# Designing a minibinder against an HTH LytTR-type domain

An exposed protein surface poses a problem of exchange: a binder must cover its nonpolar side chains while replacing the hydrogen bonds its polar groups make with water. The site studied here, on an HTH LytTR-type domain-containing protein from Draconibacterium, mixed aromatic, aliphatic and charged residues across strands and loops.

Target sequence: MQRIIITTARYSELVNTQTIVYCKAEGSYTRLVLENNKQILISRNLSWLENFIESSLFIRPHRSFLVNLGYINRVFVNEGKIGLTKGVDIPVSRYKSKQVLEALHKFCLE

Starting 63-residue minibinder: DEEERVRRLVSEAASRYDPRGDNRSFSRLTRSARARLNPRQRRRFDAGMTEFVNERPAEEAEQ

Modelled complex:
């Protein structure tokens, strides 16, 4: 179980990476969306966060999204998207579809 | 005046943030604003921006 520390203006918050549903690139910032619908904006880009988490639980299906495999419900192969447990659809780059499926097979069947 | 300028840039950009939207306008504006700032001003801008967004009441975020 991995925790990361996110510092806000008033306090440092400990976040269990398992509770992060997905992360979205927002210009020079990254938005973390947690399972309780809480959102945290950090002043780091998505690539930094991907390396910082150091977890095989996350996959990058699109340049703007980092997704926790444990929250993926459906893969829409022909539509180039994945559906999360909270009803959110994440686009998948057409060059990433195979990688996404392979990661899910390892995560779910292994 | 330097601090005031940074505060005005934060206020303008933060007003564009929409936790439910696509935020293209927010991203474009923040990138443009940051490009005009030196490293010290960028740190203050980023701190103000993340403070504004992260401390927003959840009730406002639902709209």
């Amino acid at each position: 179980m991995q925790r990361i520390i996110i510092t806000t203006a008033r306090y440092s918050e400990l976040v269990n990476t398992q509770t992060i549903v997905y992360c979205k690139a927002e210009g020079s910032y990254t938005r973390l969306v947690l399972e309780n619908n809480k959102q945290i904006l950090i002043s780091r880009n998505l690539s930094w966060l991907e390396n910082f988490i150091e977890s095989s639980l996350f996959i990058r299906p699109h340049r703007s999204f980092l997704v926790n495999l444990g929250y993926i419900n459906r893969v829409f192969v022909n539509e180039g998207k994945i559906g999360l447990t909270k009803g959110v659809d994440i686009p998948v780059s057409r060059y990433k579809s195979k990688q996404v499926l392979e990661a899910l097979h390892k995560f779910c069947l292994e | 005046d330097e601090e005031e300028r940074v505060r005005r840039l934060v206020s303008e950009a933060a007003s564009r943030y929409d936790p439910r939207g696509d935020n293209r306008s927010f991203s474009r504006l923040t990138r443009s604003a940051r490009a005009r700032l030196n490293p010290r001003q960028r740190r203050r801008f980023d701190a103000g921006m993340t403070e504004f967004v992260n401390e927003r009441p959840a009730e406002e975020a639902e709209q």

All structures and binding effects were computed estimates, and only experiments could confirm them. Each mutant was made from the best design so far, the incumbent, and compared with it. Mutations were always in the binder.

## 1. Asn54→Asp

Asn54, in helix 3, lay against the target's Ile40 and hydrogen-bonded to its Leu41 backbone. The mutant came out behind in the prediction, with no dependable placement on the target. Aspartate cannot donate a hydrogen bond as an amide can, and its charge probably suited these nonpolar neighbors poorly.

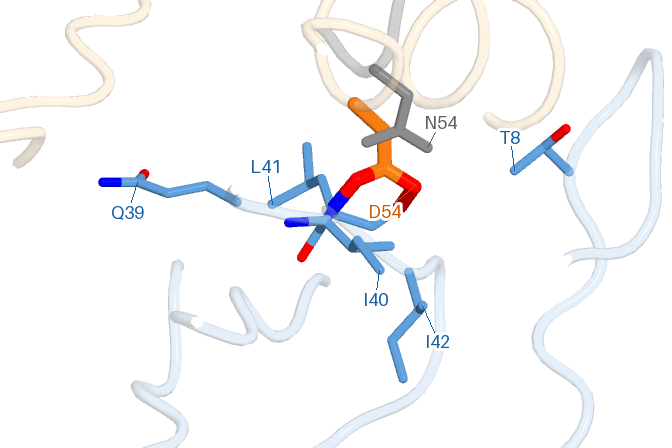
Asn54→Asp near the target's Ile40 and Leu41, with the old side chain gray, the new one orange and target residues blue. Only one of the repeated predictions is pictured each time, with dashes for its possible hydrogen bonds; a bond that most other predictions lack is treated as absent in the text.

## 2. Phe26→Asn

Phe26, in helix 2, rested on the target's Tyr29. The prediction came out about level, so the incumbent stayed. Asn26 only grazed the target's Arg31. Elsewhere, Tyr17 gained a hydrogen bond to target Glu26 and Pro19 lost one to target Gln39. The ring at position 26 appeared dispensable.

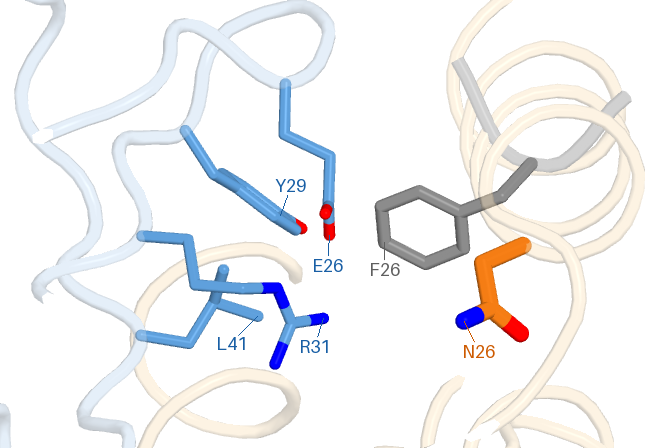
Phe26→Asn with the target's Glu26, Tyr29, Arg31 and Leu41.

## 3. Ser15→Arg and Ala47→Leu

Neither Ser15 in helix 1 nor Ala47 in helix 3 touched the target steadily. This pair came out ahead in the prediction and was carried forward. Arg15 still had no steady partner, while Leu47 brushed the target's Thr8 and Ala9. Such light contact explained little, and neither mutation could be credited alone.

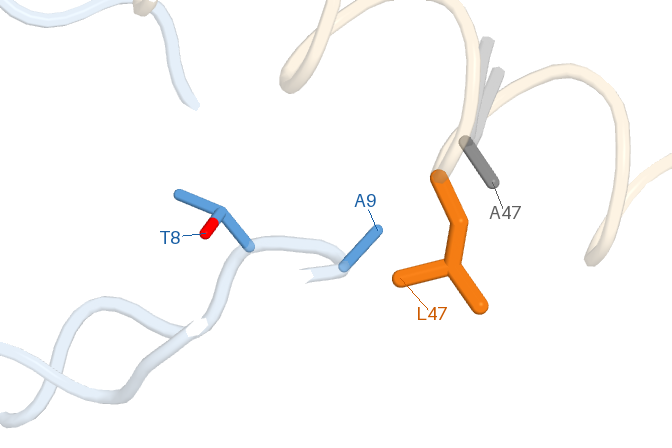
Ala47→Leu beside the target's Thr8 and Ala9.

## 4. Phe45→Glu and Glu55→Asn

In helix 3, Phe45 skimmed the target's Tyr29, while Glu55 formed a salt bridge with its Arg10 and a hydrogen bond with its Tyr11. The mutant fell far behind in the prediction and could not be placed reliably. Losing either the ring or the charge pair could have been responsible.

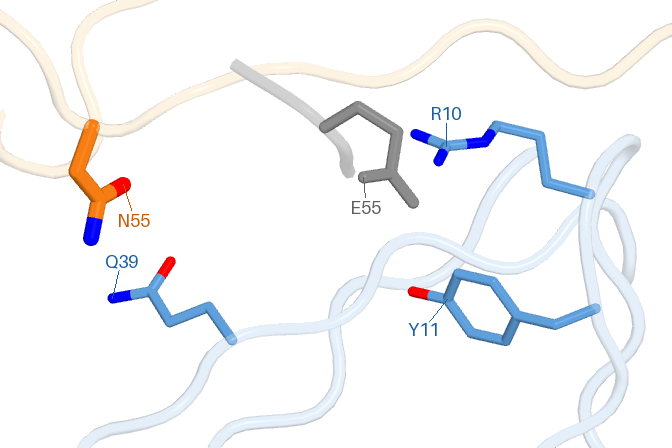
Glu55→Asn, laid onto the earlier pose, with the target's Arg10, Tyr11 and Gln39.

## 5. Asp1→Gly and Arg34→Leu

Terminal Asp1 had no lasting target contact; Arg34, in helix 2, leaned on the target's Ser28. The prediction put the pair far behind, with an uncertain binding position. Suspicion fell on placing leucine beside a polar serine, although that mutation was not isolated.

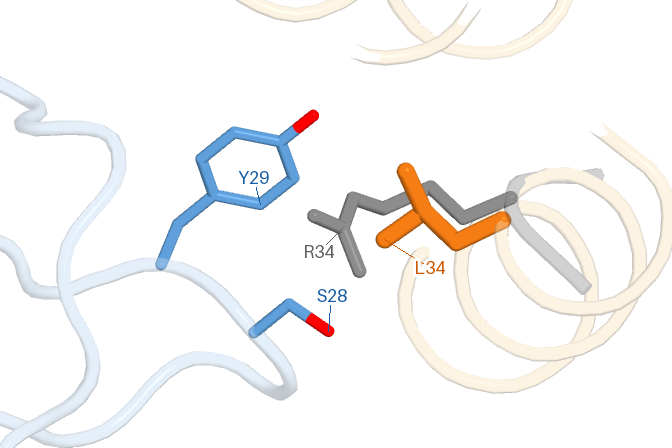
Arg34→Leu, laid onto the earlier pose, near the target's Ser28 and Tyr29.

## 6. Phe45→Tyr

Phe45 had only glancing contact with the target's Tyr29. Adding a hydroxyl left the mutant far behind in the prediction, without a trustworthy pose. The contacts did not explain this. Since glutamate had also appeared here in a losing mutant, the position may have needed a wholly nonpolar side chain to support the binder's fold.

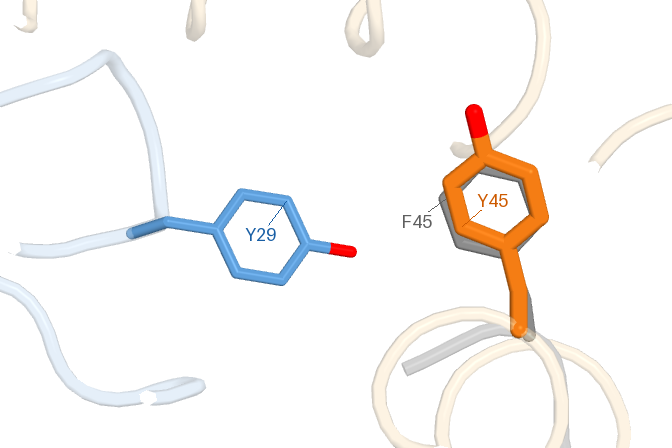
Phe45→Tyr, laid onto the earlier pose, beside the target's Tyr29.

## 7. Tyr17→Leu and Arg31→Asn

Loop residue Tyr17 hydrogen-bonded to the target's Arg31 and lay against its Leu41. The binder's own Arg31, in helix 2, just reached target Gly27. Together the mutations came out far behind in the prediction, and no convincing complex emerged. Leucine could not reproduce tyrosine's hydrogen bond, a plausible but unisolated cause.

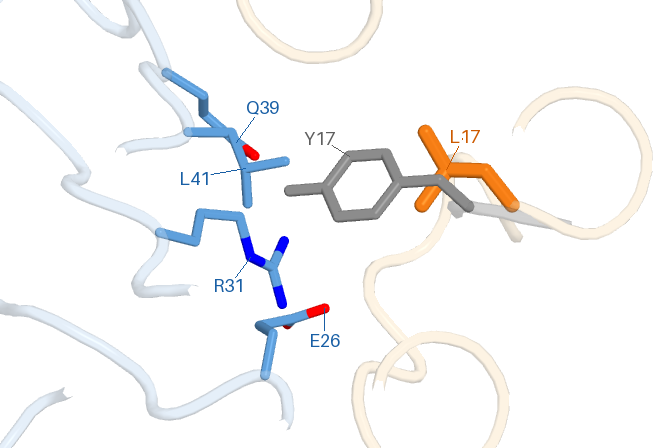
Tyr17→Leu, laid onto the earlier pose, with the target's Glu26, Arg31, Gln39 and Leu41.

## 8. Glu55→Val

Glu55 still engaged the target's Arg10 and Tyr11. With valine, the design came out far behind in the prediction and lacked a reliable pose. Both neutral replacements tried here had now appeared in losing mutants, suggesting a preference for a carboxylate near the arginine. Valine's low helix propensity may have added to the cost.

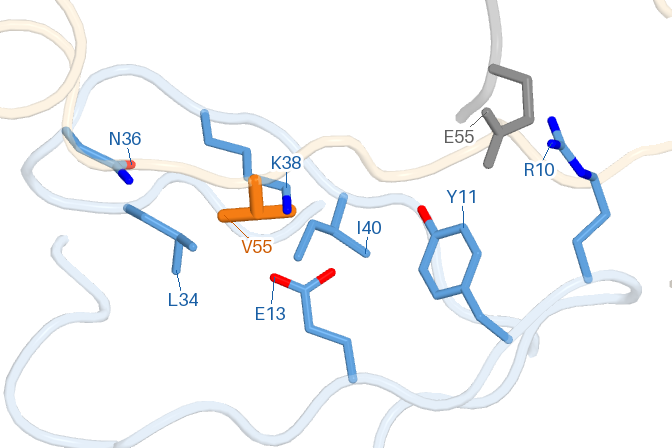
Glu55→Val, laid onto the earlier pose, with target residues including Arg10 and Tyr11.

## 9. Pro57→Phe

Pro57, in helix 3, made no steady target contact. This mutant moved ahead in the prediction and became the incumbent. Phe57 had no steady contact either, though Thr50 now reached the target's Leu41. Removing proline may have regularized the helix by restoring a backbone NH.

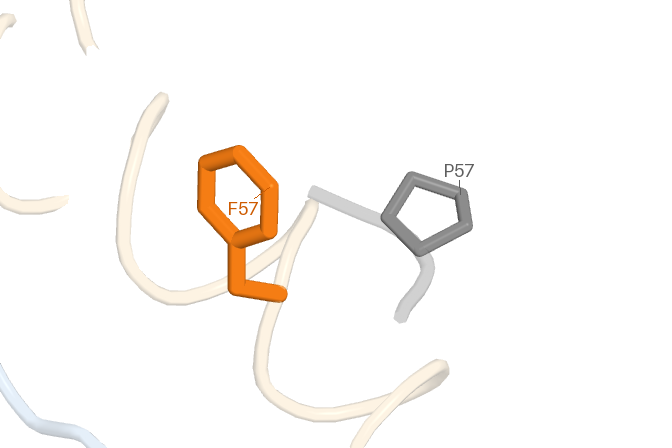
Pro57→Phe, with the old binder laid onto the new pose and no target residue close enough to draw.

## 10. Pro19→Ile and Asp46→Asn

The backbone of loop residue Pro19 hydrogen-bonded to the target's Arg31. Asp46, in helix 3, hydrogen-bonded to target Tyr29 and lay against it and Ser43. In the prediction, the pair came out far behind, its placement unresolved. A looser loop or a weaker acceptor for the tyrosine hydroxyl could each have contributed.

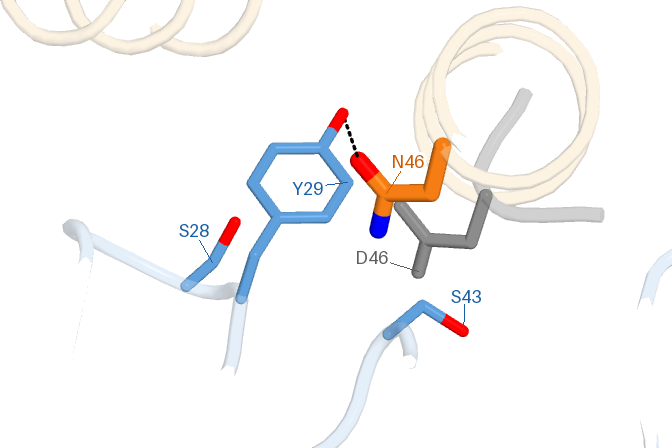
Asp46→Asn with the target's Ser28, Tyr29 and Ser43.

## 11. Phe26→Leu and Asn54→Arg

Phe26 contacted the target's Tyr29, while Asn54 sat against its Ile40 and Leu41, bonding to the latter's backbone. The mutant landed far behind in the prediction, with no credible arrangement. Position 26 had tolerated asparagine, so Arg54 was the likelier culprit: neither charge seemed to replace the compact, neutral amide.

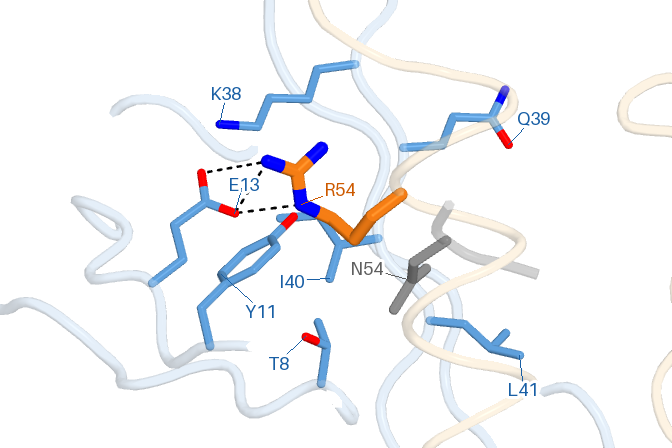
Asn54→Arg among target residues including Gln39, Ile40 and Leu41.

## 12. Gly21→Ile and Met49→Gly

Loop residue Gly21 lightly touched the target's Glu26 and Arg31, and Met49 in helix 3 pressed against its Tyr29. Far behind in the prediction, this mutant had no well-defined pose. Isoleucine may have strained the loop, while glycine removed a nonpolar side chain and probably weakened the helix.

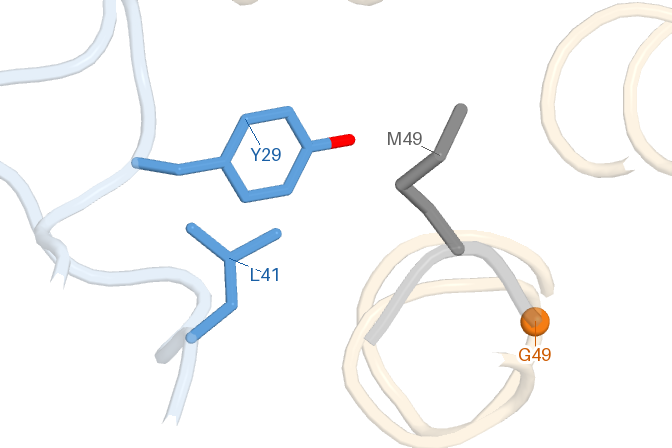
Met49→Gly, laid onto the earlier pose, near the target's Tyr29 and Leu41.

## 13. Ser27→Ile and Arg31→Asp

In helix 2, Ser27 hydrogen-bonded to the backbone of target Gly27, which the binder's Arg31 also grazed. The pair came out ahead in the prediction and was kept. Ile27 lay against the target's Glu26 and Gly27, and Asp31 brushed its Ser28. Pro19 gained packing against target Arg31, while Glu55 lost its salt bridge, so that bridge alone could not explain position 55's sensitivity. Covering the exposed glycine may have outweighed the lost bonds, though Asp31 could also have helped.

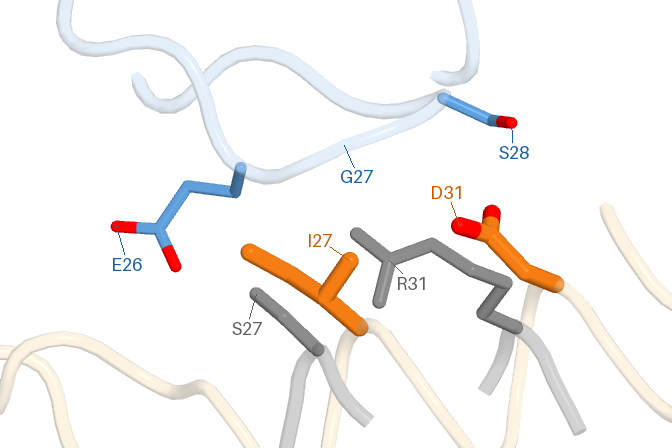
Ser27→Ile and Arg31→Asp with the target's Glu26, Gly27 and Ser28.

## 14. Phe26→Val and Arg34→Trp

Phe26 rested on the target's Tyr29; Arg34 touched that ring too and hydrogen-bonded to target Ser28. The prediction left this mutant far behind and gave no dependable complex. A hydrophobic residue at 34 had again accompanied a loss, hinting at a polar requirement, although Val26 could have disturbed the helix.

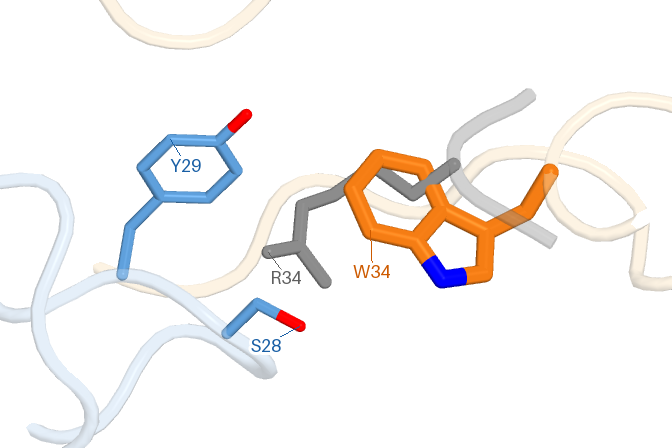
Arg34→Trp, laid onto the earlier pose, beside the target's Ser28 and Tyr29.

## 15. Gly48→Leu and Thr50→Val

In helix 3, Gly48 had no steady partner, while Thr50 contacted the target's Tyr29, Ile42 and Ser43. These mutations came out ahead in the prediction and entered the incumbent. Leu48 met target Ala9, and Val50 kept threonine's partners while adding Thr8 and Leu41. Leu47 gained packing and a backbone-to-backbone hydrogen bond with Ala9, though Pro19 and Asp46 lost some packing. Exchanging a hydroxyl for a methyl probably suited this largely nonpolar patch, and replacing glycine may have steadied the helix; the effects were not separated.

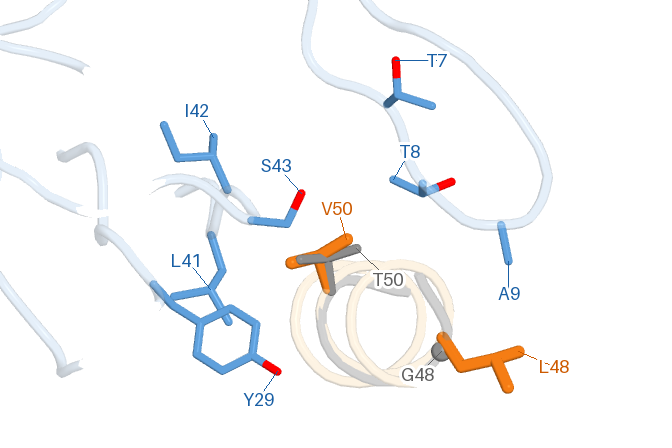
Thr50→Val and Gly48→Leu with target residues including Ala9, Tyr29, Leu41 and Ile42.

## 16. Tyr17→Trp and Leu47→Phe

Tyr17 hydrogen-bonded to the target's Glu26 and Arg31 and touched its Leu41, while Leu47 covered its Thr7, Thr8 and Ala9. The mutant came out behind in the prediction. Trp17 kept the Glu26 bond but merely lay against Arg31, and Phe47 retained only packing with Ala9. Leu48 lost its Ala9 contact, and Glu51 its salt bridge to target Arg10. One or both larger side chains apparently fitted less well.

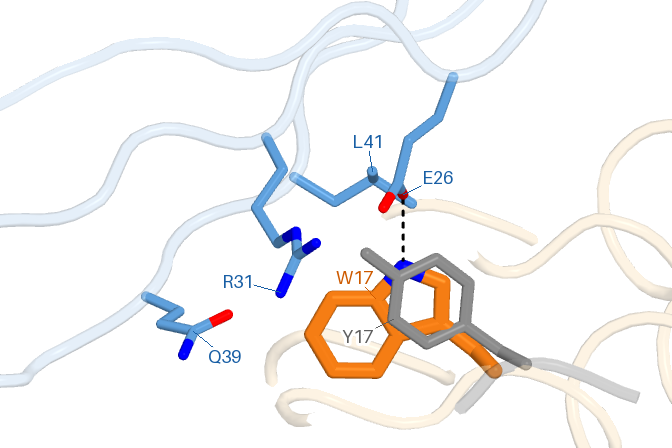
Tyr17→Trp with the target's Glu26, Arg31, Gln39 and Leu41.

## 17. Arg34→Lys and Phe57→Leu

Arg34 touched and hydrogen-bonded to the target's Ser28, and Phe57 by now rested on its Gln39 and Ile40. The pair came out roughly even in the prediction, leaving the incumbent in place. Lys34 kept the hydrogen bond and Leu57 kept both partners, suggesting that a long polar donor and a nonpolar side chain sufficed.

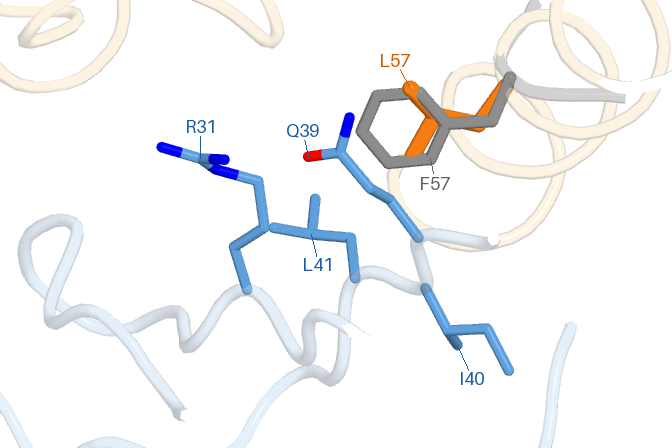
Phe57→Leu near the target's Arg31, Gln39, Ile40 and Leu41.

## What the predictions favored

Mutant 15 was the best design, far ahead of the start in the prediction and with a confidently modelled interface. It carried Ser15→Arg, Ser27→Ile, Arg31→Asp, Ala47→Leu, Gly48→Leu, Thr50→Val and Pro57→Phe.

Final sequence: DEEERVRRLVSEAARRYDPRGDNRSFIRLTDSARARLNPRQRRRFDLLMVEFVNERFAEEAEQ

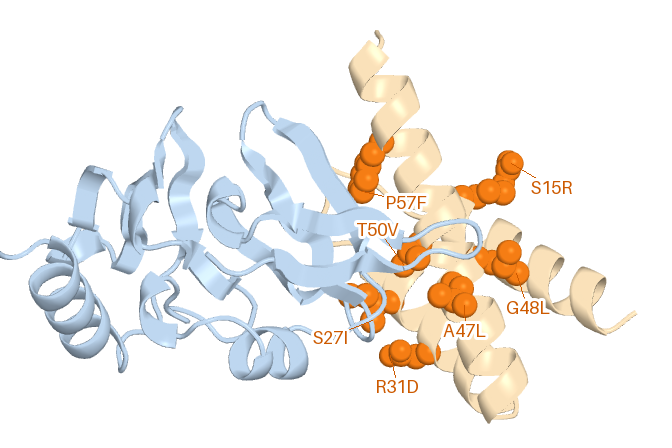
The final complex, with the target pale blue, the binder pale orange and side chains that differ from the start as orange spheres.

The predictions favored nonpolar coverage from helix 3: Leu47 and Leu48 at the target's Thr7–Ala9 stretch, Met49 and Val50 at its Tyr29, with Val50 also reaching Leu41 and Ile42, and phenylalanine or leucine at 57 near its Ile40. From helix 2, Ile27 covered target Gly27.

They also favored specific polar partners: Asn54 for the target's Leu41 backbone, Asp46 for its Tyr29, Tyr17 for its Glu26 and Arg31, arginine or lysine at 34 for its Ser28, and Glu51 and Glu55 for its Arg10, whose salt bridge with Glu55 was present again in the final model.

The clearest changes to avoid, each tested singly, were aspartate at 54, tyrosine at 45, valine at 55 and a return to proline at 57. Paired mutations argued more tentatively against hydrophobic residues at 34, glycine at 49, altering Pro19 or Gly21, and larger side chains at 17 and 47.